# Fitting a minibinder to a putative nickel-responsive regulator

The surface the binder covers has two parts: the edge of a β-strand, where polar and hydrophobic side chains mingle, and the polar face of a neighbouring helix. It belongs to a putative nickel-responsive regulator from unclassified Candidatus Bathyarchaeota.

The target sequence, possibly one domain of the protein: MKGKGVVRFSVSTNPNLLEDFDQAIRRLGYDRSKAIQAAMRNYLGELKLSEGVGLVAGALVVLYNHGTVGLEGKLTDIQHEFQHLITSTLHVHLTEDVCLEIIAVRGQVKETRELAQKIMVQRGVMQLKLALVHP

The starting binder, 69 residues long: GTKLKVYEYKGVLYAVLTFMYDGLKIDMRHIIRGPDSEIIPFFYYDEDEKKFKVLRLTVKQIKEIHKSQ

Here is the predicted structure of the unmutated complex.
Amino acid sequence: MKGKGVVRFSVSTNPNLLEDFDQAIRRLGYDRSKAIQAAMRNYLGELKLSEGVGLVAGALVVLYNHGTVGLEGKLTDIQHEFQHLITSTLHVHLTEDVCLEIIAVRGQVKETRELAQKIMVQRGVMQLKLALVHP
Amino acid sequence: GTKLKVYEYKGVLYAVLTFMYDGLKIDMRHIIRGPDSEIIPFFYYDEDEKKFKVLRLTVKQIKEIHKSQ
């Protein structure tokens, strides 16, 4: 990005999340602004459009709050929409509130990224990691 | 422990093997869409034998289980 100066924005957040975030970044020597920018770059990198094209295989690893109203139904519908990419899933109930879902995928890299993006933006999804290889 | 369930959702057949390992409930779910002869492996932990095992079913067998449920 070419440009000078900064822009300011604000976000609303769960107070406990912000407290945990601030505590963690203090140990790293980061201020909040630097840490958020690093988090933004990391998020973009995880969503990064692969420069490759063609067929890929791999997994989405999704951590989510299963108590979020409507989330499991939404995730089911999204996976149904992208069923042509999905072979299998592994669902683990890690705690009373937190589920891990590992979704095995095989298909075009663009569609796999679209699936990941659609899941990532759902309310209650806490983390998503995408790991792809070229077969 | 280990339980196999086969169901249809919006026209798609799913087979789910549920088992316990290390105190966690784990569901291994497959979308069933290949030819009848395709072999679908279900990995699980057998609590009685204390070993990981593989249940192998063909798509045809899974469809037969679905009809019987």
């Amino acid at each position: 990005m070419k440009g000078k100066g900064v822009v300011r924005f604000s976000v609303s957040t769960n107070p406990n999340l912000l407290e945990d975030f601030d505590q963690a970044i203090r140990r790293l020597g980061y201020d909040r602004s630097k840490a958020i920018q690093a988090a933004m770059r990391n998020y973009l990198g995880e969503l990064k459009l692969s420069e490759g094209v063609g067929l890929v295989a791999g997994a989405l690893v999704v951590l989510y709050n299963h108590g979020t109203v409507g989330l499991e139904g939404k995730l089911t519908d999204i996976q149904h929409e992208f069923q042509h990419l999905i072979t299998s899933t592994l669902h683990v109930h890690l705690t009373e509130d937190v589920c891990l879902e590992i979704i095995a995928v095989r298909g075009q890299v663009k569609e796999t990224r679209e699936l990941a993006q659609k899941i990532m933006v759902q309310r209650g999804v806490m983390q998503l990691k995408l790991a792809l290889v070229h077969p | 422990g280990t339980k196999l369930k086969v169901y249809e959702y919006k026209g798609v057949l799913y087979a789910v093997l549920t088992f316990m390992y290390d105190g966690l409930k784990i569901d291994m779910r497959h979308i069933i869409r290949g030819p009848d002869s395709e072999i679908i492996p279900f990995f699980y932990y057998d609590e009685d034998e204390k070993k990981f095992k593989v249940l192998r079913l063909t798509v045809k067998q899974i469809k037969e289980i679905h009809k019987s449920q």

The binder's third strand pairs with the target strand at T87, T89 and H91, while its first two strands and the loop between them meet the target helix from T76 to Q83. None of these binders has been made or assayed; all structures and outcomes are computed. Each candidate is built from the best design so far, called the reference, and compared with it. Mutations always refer to the binder.

## 1. I31L

Problem: Binder I31, in the third strand, rests against target Q83 and I86 and forms a backbone hydrogen bond with T87. What happens if it becomes its isomer, leucine?

Solution: The mutation is predicted to be tolerated, and the reference stays. Leucine makes the same contacts, probably because it offers a similar hydrophobic bulk.

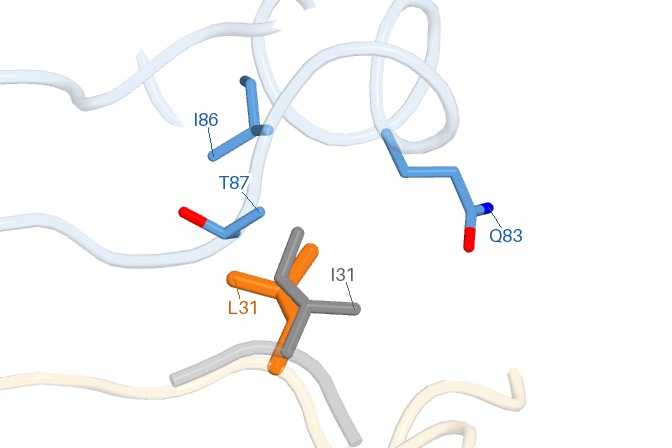
I31L beside target Q83, I86 and T87, with the old side chain gray, the new one orange and target residues blue. Only one of the repeated predictions is pictured each time, with dashes for its possible hydrogen bonds; the text counts only contacts that most of the models share.

## 2. D27N/R29S

Problem: Binder D27 and R29 pair through their backbones with target H91 and T89. The arginine also hydrogen-bonds to target Q79 and T89 and forms a salt bridge with E101. What does removing both charges do?

Solution: The modelled interaction hardly changes, so the reference stands. Both backbone bonds survive, while the arginine's side-chain contacts vanish. Strand pairing may matter more here than the salt bridge.

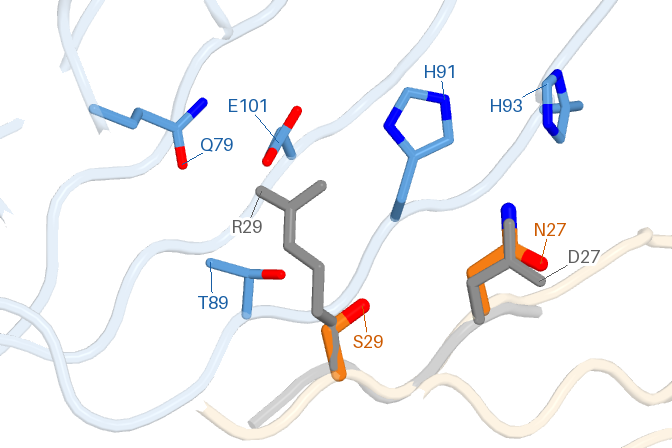
D27N/R29S with target Q79, T89, H91, H93 and E101.

## 3. K25R/I26V

Problem: Early in the third strand, binder K25 only grazes target H91, V92 and H93, while binder I26 lies against target L90 and V92. How do arginine and a smaller valine compare?

Solution: Predicted binding is about the same, and neither is kept. R25 leans on target H93 and gains hydrogen bonds to it, including one between backbones, while V26 retains both hydrophobic partners. The added contacts bring no evident net benefit.

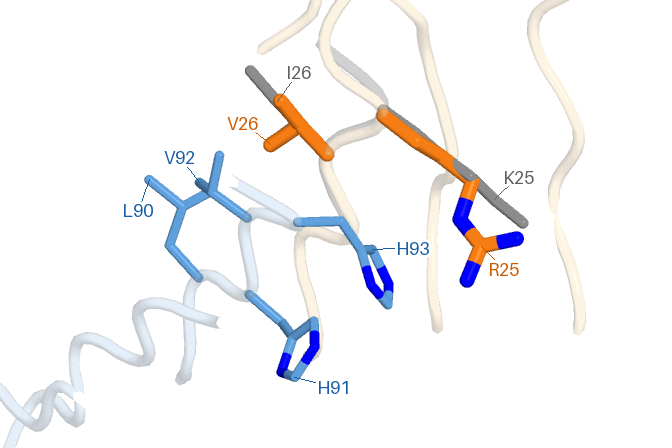
K25R/I26V along target L90, H91, V92 and H93.

## 4. D27S/I31V

Problem: Binder D27 pairs with target H91, and binder I31 touches target Q83 and I86 while pairing with T87. What if both side chains shrink?

Solution: This candidate is predicted to bind more tightly and becomes the reference. Both backbone bonds persist, and V31 keeps I86 but leaves Q83. Elsewhere, binder Y9 now touches target H80 and binder Y14 hydrogen-bonds to it, while binder R29 loses its side-chain bond to target T89. Smaller residues may let the binder settle against the helix, though neither mutation can take the credit alone.

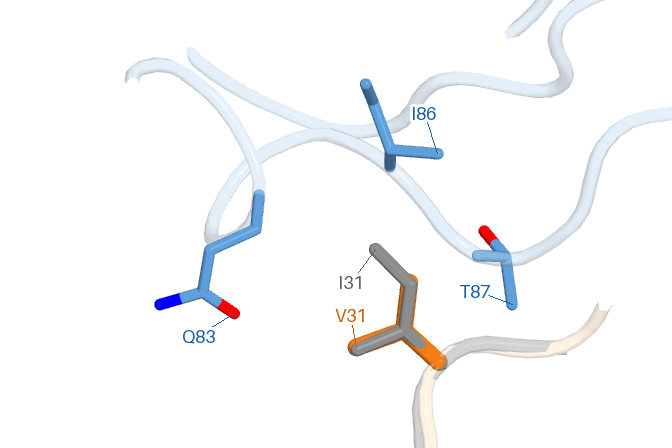
I31V near target Q83, I86 and T87.

## 5. I26Y

Problem: Binder I26 covers the hydrophobic target pair L90 and V92. How does a large aromatic side chain fare there?

Solution: Tyrosine is predicted to be tolerated, without displacing the reference. It covers the same two residues, as valine does. This spot seems open enough to accept hydrophobic surfaces of several sizes.

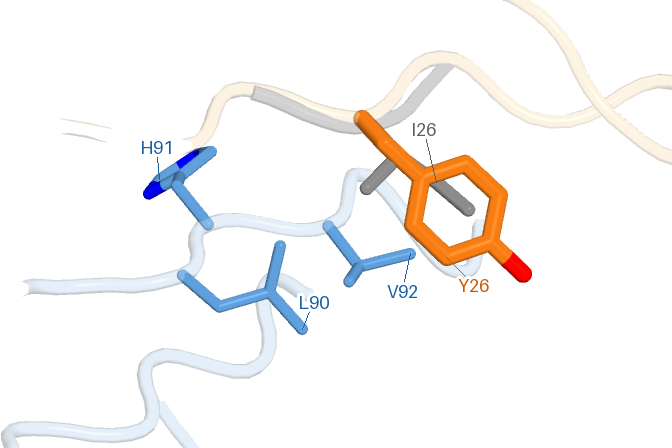
I26Y against target L90, H91 and V92.

## 6. R29K/H30L

Problem: In mid-strand, the side chain of binder R29 reaches target Q79 and E101, and binder H30 touches and hydrogen-bonds to target S88. What follows from lysine and leucine in their places?

Solution: The modelled interaction gets weaker, and the pair is dropped. K29 keeps only the backbone bond to target T89. L30 still touches S88 but cannot hydrogen-bond through its side chain. Binder V31 also loses target I86, although binder R33 gains a bond to target Q83. Leaving the serine hydroxyl without its partner is one plausible cost.

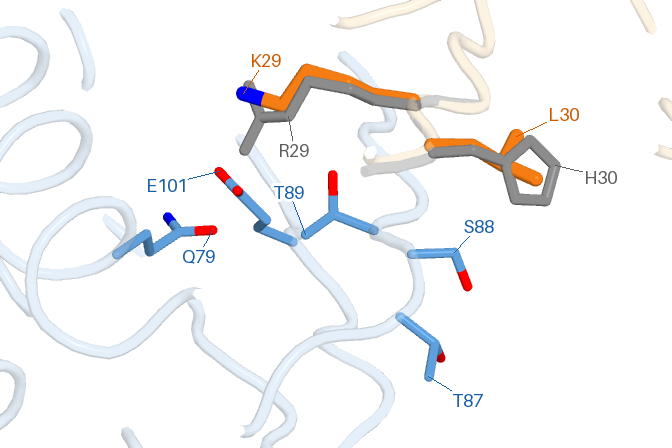
R29K/H30L with target Q79, T87, S88, T89 and E101.

## 7. R29K

Problem: Now binder R29, the partner of target Q79 and E101, changes by itself. What does lysine do with binder H30 still in place?

Solution: Predicted binding is essentially unchanged, as is the reference. Lysine again loses both side-chain contacts and retains the backbone bond. That points to H30L, alone or in combination, as the likely burden in the previous candidate.

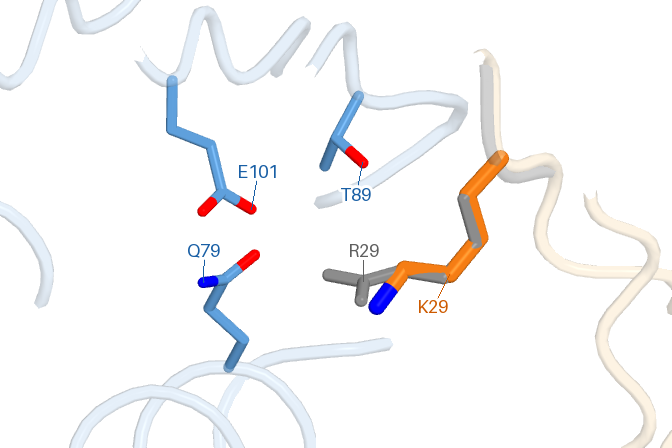
R29K facing target Q79, T89 and E101.

## 8. Y9R/L24I

Problem: Binder Y9, in the first strand, lies against target T76 and H80 and hydrogen-bonds to D77. Binder L24, in the third, touches target V92. What comes of arginine at the first site and isoleucine at the second?

Solution: The pair is predicted to be advantageous and enters the reference. R9 lies along D77 and H80 and forms a salt bridge with D77, while binder K10 loses its own bridge to that aspartate. I24 merely brushes target V92 and H93. The new charge pairing is an appealing explanation, but the two mutations are not separated.

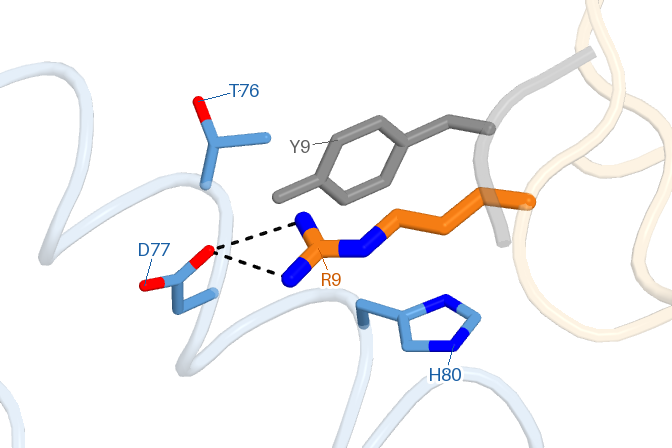
Y9R beside target T76, D77 and H80.

## 9. K25P/S27D

Problem: In the current reference, binder K25 rests on target H93 and pairs with its backbone, and binder S27 pairs with target H91. How does the strand respond to proline and aspartate?

Solution: The candidate is predicted to bind more weakly and is set aside. Both positions keep their contacts, so these do not explain the result. Proline may strain the strand, or aspartate may undo part of the gain from D27S/I31V.

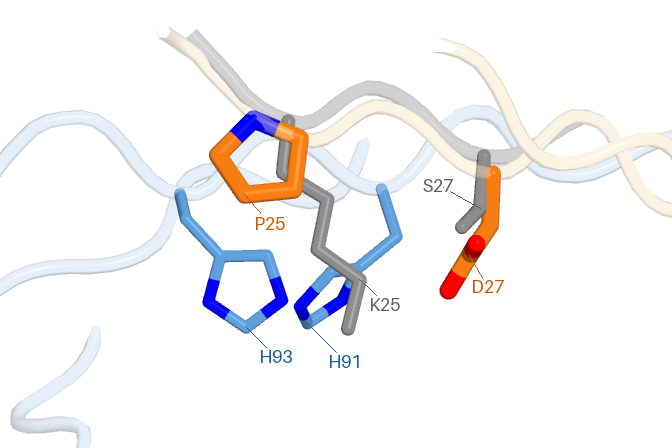
K25P/S27D opposite target H91 and H93.

## 10. R29H

Problem: Binder R29 pairs with and lies across target T89, reaching Q79 and E101. What does a histidine ring do here?

Solution: The modelled interaction gets much weaker, so arginine stays. H29 holds only the backbone bond. Binder R9 shifts its packing from target D77 and H80 to T76, and binder H30 touches target S88 but loses its hydrogen bond. Since lysine and serine give up E101 without evident cost, the likelier cause is a rigid ring disturbing how the binder sits.

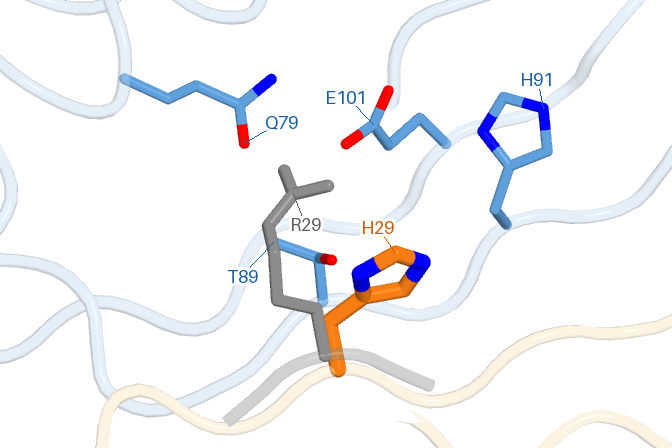
R29H among target Q79, T89, H91 and E101.

## 11. Y14F/I26V

Problem: Binder Y14, in the second strand, hydrogen-bonds to target H80, and binder I26 covers target L90 and V92. What is the effect of trimming a hydroxyl from one and a methyl from the other?

Solution: Together they are predicted to be severely damaging, and the reference holds. V26 keeps its partners, but F14 loses the bond and only skims target Q83. Binder K10 and V12 also come off H80, and binder R9 no longer packs against target D77. Because I26V is tolerated alongside K25R, suspicion falls on the missing hydroxyl, though Y14F is not tried alone.

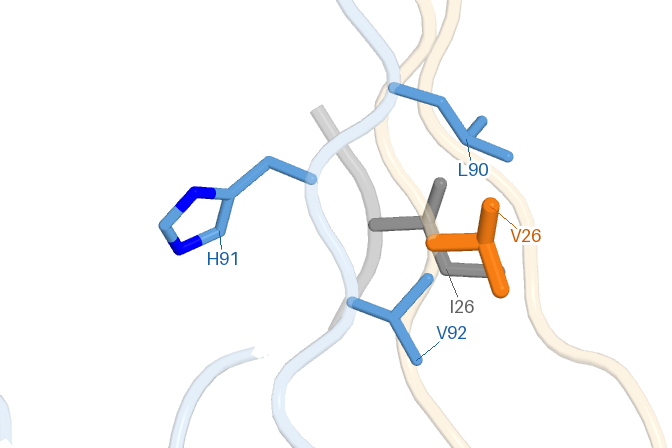
I26V over target L90, H91 and V92.

## 12. R9H

Problem: Binder R9 runs along target D77 and H80, forming a salt bridge with the aspartate. How does histidine compare?

Solution: Weaker binding is predicted, and R9 remains. H9 touches H80 but loses D77, and binder R29 stops packing against target T89. Histidine, shorter and mostly neutral, is probably a poor substitute opposite this acidic residue.

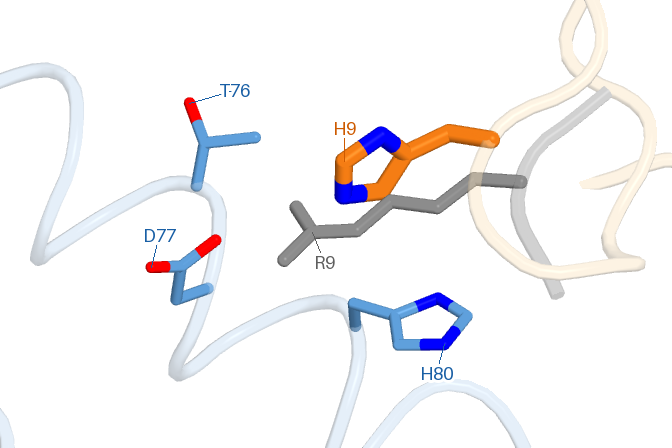
R9H next to target T76, D77 and H80.

## 13. V31I

Problem: Binder V31 touches target I86 and pairs with T87. What happens when the original isoleucine returns?

Solution: With this one extra methyl group, the candidate is predicted to bind far more weakly, so valine is retained. I31 regains target Q83, but packing is lost between binder R9 and target D77 and H80, and between binder R29 and target T89. Bulk here may prop the binder away from the helix, which would also fit leucine behaving like isoleucine.

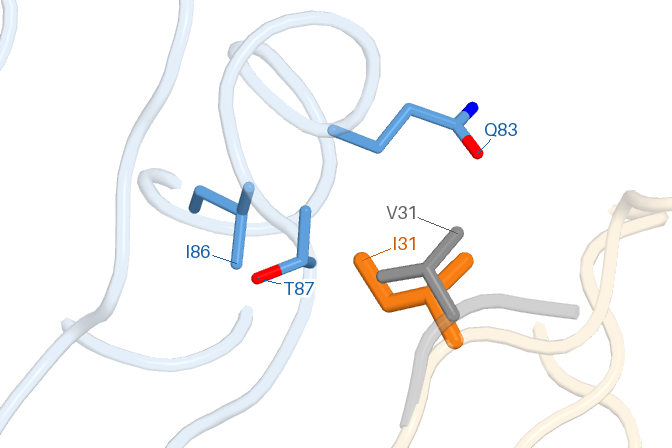
V31I beside target Q83, I86 and T87.

## 14. V12L/S27I

Problem: Binder V12, in the second strand, sits against target H80 and Q83, while binder S27 pairs with target H91. What if both become larger hydrophobic residues?

Solution: The modelled interaction gets far weaker, and neither is carried forward. I27 adds side-chain contact with H91, but L12 loses H80. Binder R9 loses target D77, salt bridge included, and binder R29 no longer lies across target T89. Either larger residue could be pushing the binder out of position.

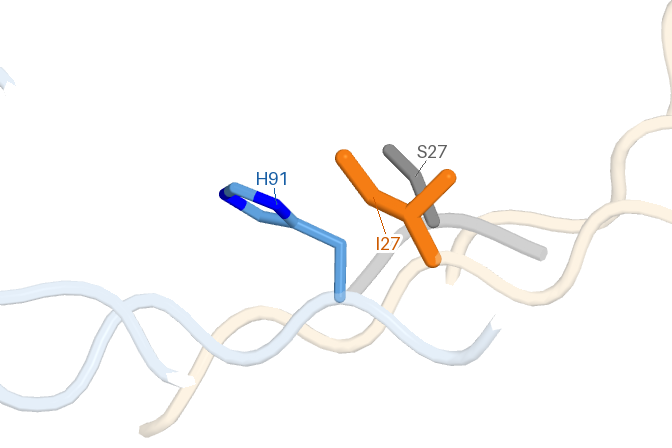
S27I with target H91.

## 15. R29Y

Problem: Binder R29 stretches over target T89 to Q79 and E101. How does tyrosine, with a larger ring than histidine, fare in its place?

Solution: It is predicted to be highly damaging, leaving the reference as it is. Y29 keeps the backbone bond and rests on target T89 and H91, but loses Q79 and E101. Binder R9 again shifts its packing from target D77 and H80 to T76, suggesting that both rings unsettle the helix contacts.

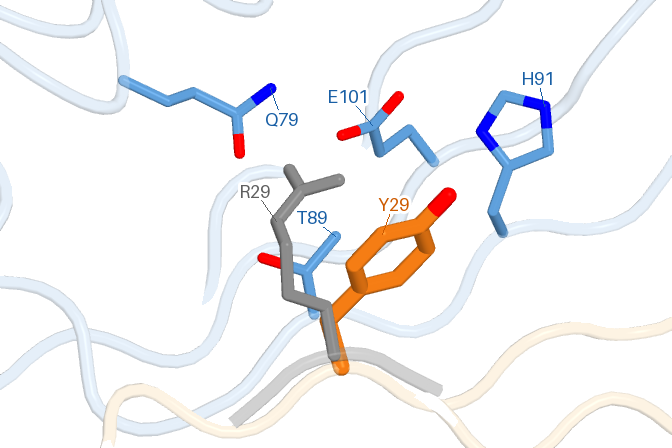
R29Y among target Q79, T89, H91 and E101.

## 16. K10E

Problem: Binder K10, in the loop after the first strand, touches target H80 and no longer bridges to D77. What does reversing its charge do?

Solution: The modelled interaction gets stronger, and this candidate becomes the reference. E10 still rests on H80 and adds a hydrogen bond to it. A carboxylate readily accepts a hydrogen bond from a histidine ring, which plausibly accounts for the gain.

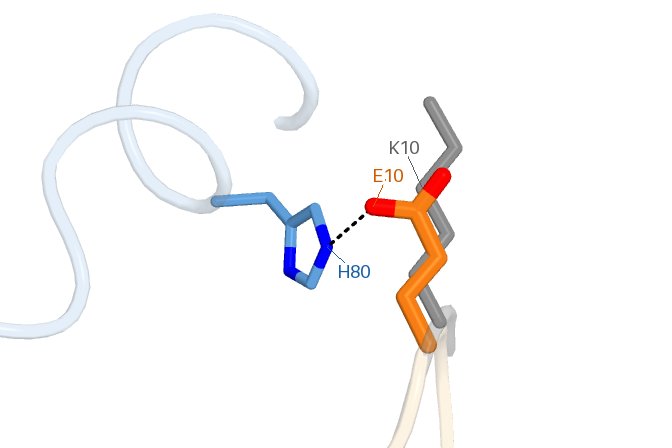
K10E beside target H80.

## 17. K25N

Problem: Binder K25 now holds target H93 through a backbone hydrogen bond alone. What changes with a shorter, neutral asparagine?

Solution: The mutation is predicted to be tolerated but is not adopted. N25 makes the same bond, which presumably has no need of lysine's length or charge.

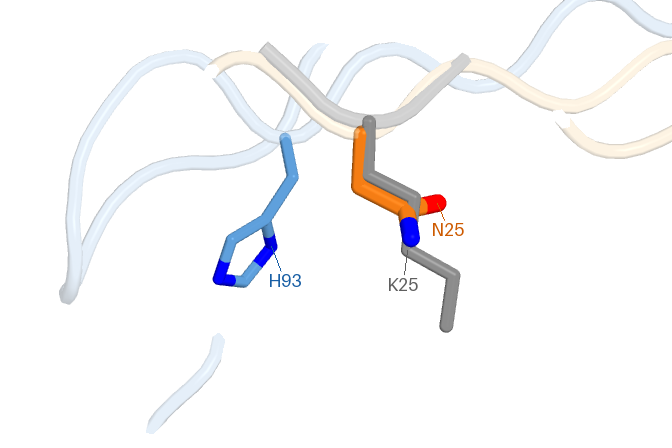
K25N opposite target H93.

## What the target wants from a binder

The best design is candidate 16, which carries Y9R/K10E/L24I/D27S/I31V. It is predicted to bind far more tightly than the starting binder, and its interface is modelled with confidence.

Its sequence: GTKLKVYEREGVLYAVLTFMYDGIKISMRHVIRGPDSEIIPFFYYDEDEKKFKVLRLTVKQIKEIHKSQ

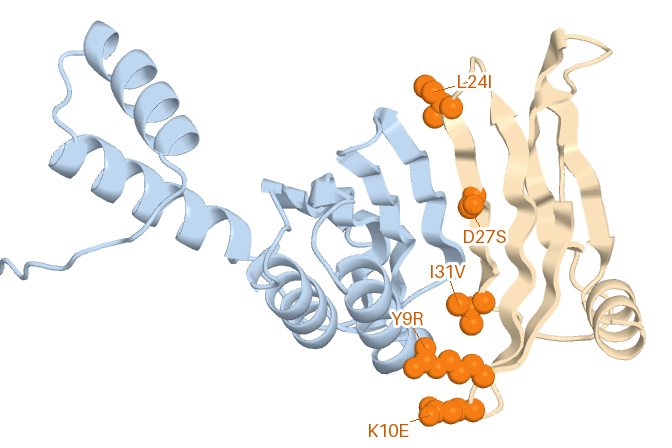
The final complex, with the target pale blue, the binder pale orange and side chains that differ from the start as orange spheres.

The predictions favor a binder strand whose positions 25, 27, 29 and 31 pair with the backbones of target H93, H91, T89 and T87. Along it they favor a compact valine at 31, seen at its best with serine at 27, and probably a polar partner at 30 for target S88. Binder I26, M28 and F43 cover target L90, with I26 also reaching V92, and position 26 accepts varied sizes.

At the helix, the predictions favor arginine at binder position 9 opposite target D77. They also favor surrounding target H80 with hydrogen-bonding binder residues, E10 and Y14, beside a small hydrophobic V12.

They argue against rings at 29 and extra bulk at 31. With less certainty, because these mutations come in pairs, they also warn against proline at 25, leucine at 30, larger residues at 12 or 27, and removing the hydroxyl at 14. Every large predicted loss comes with lost helix contacts, so a side chain on the binder's pairing strand is best judged by whether it lets the helix stay covered too.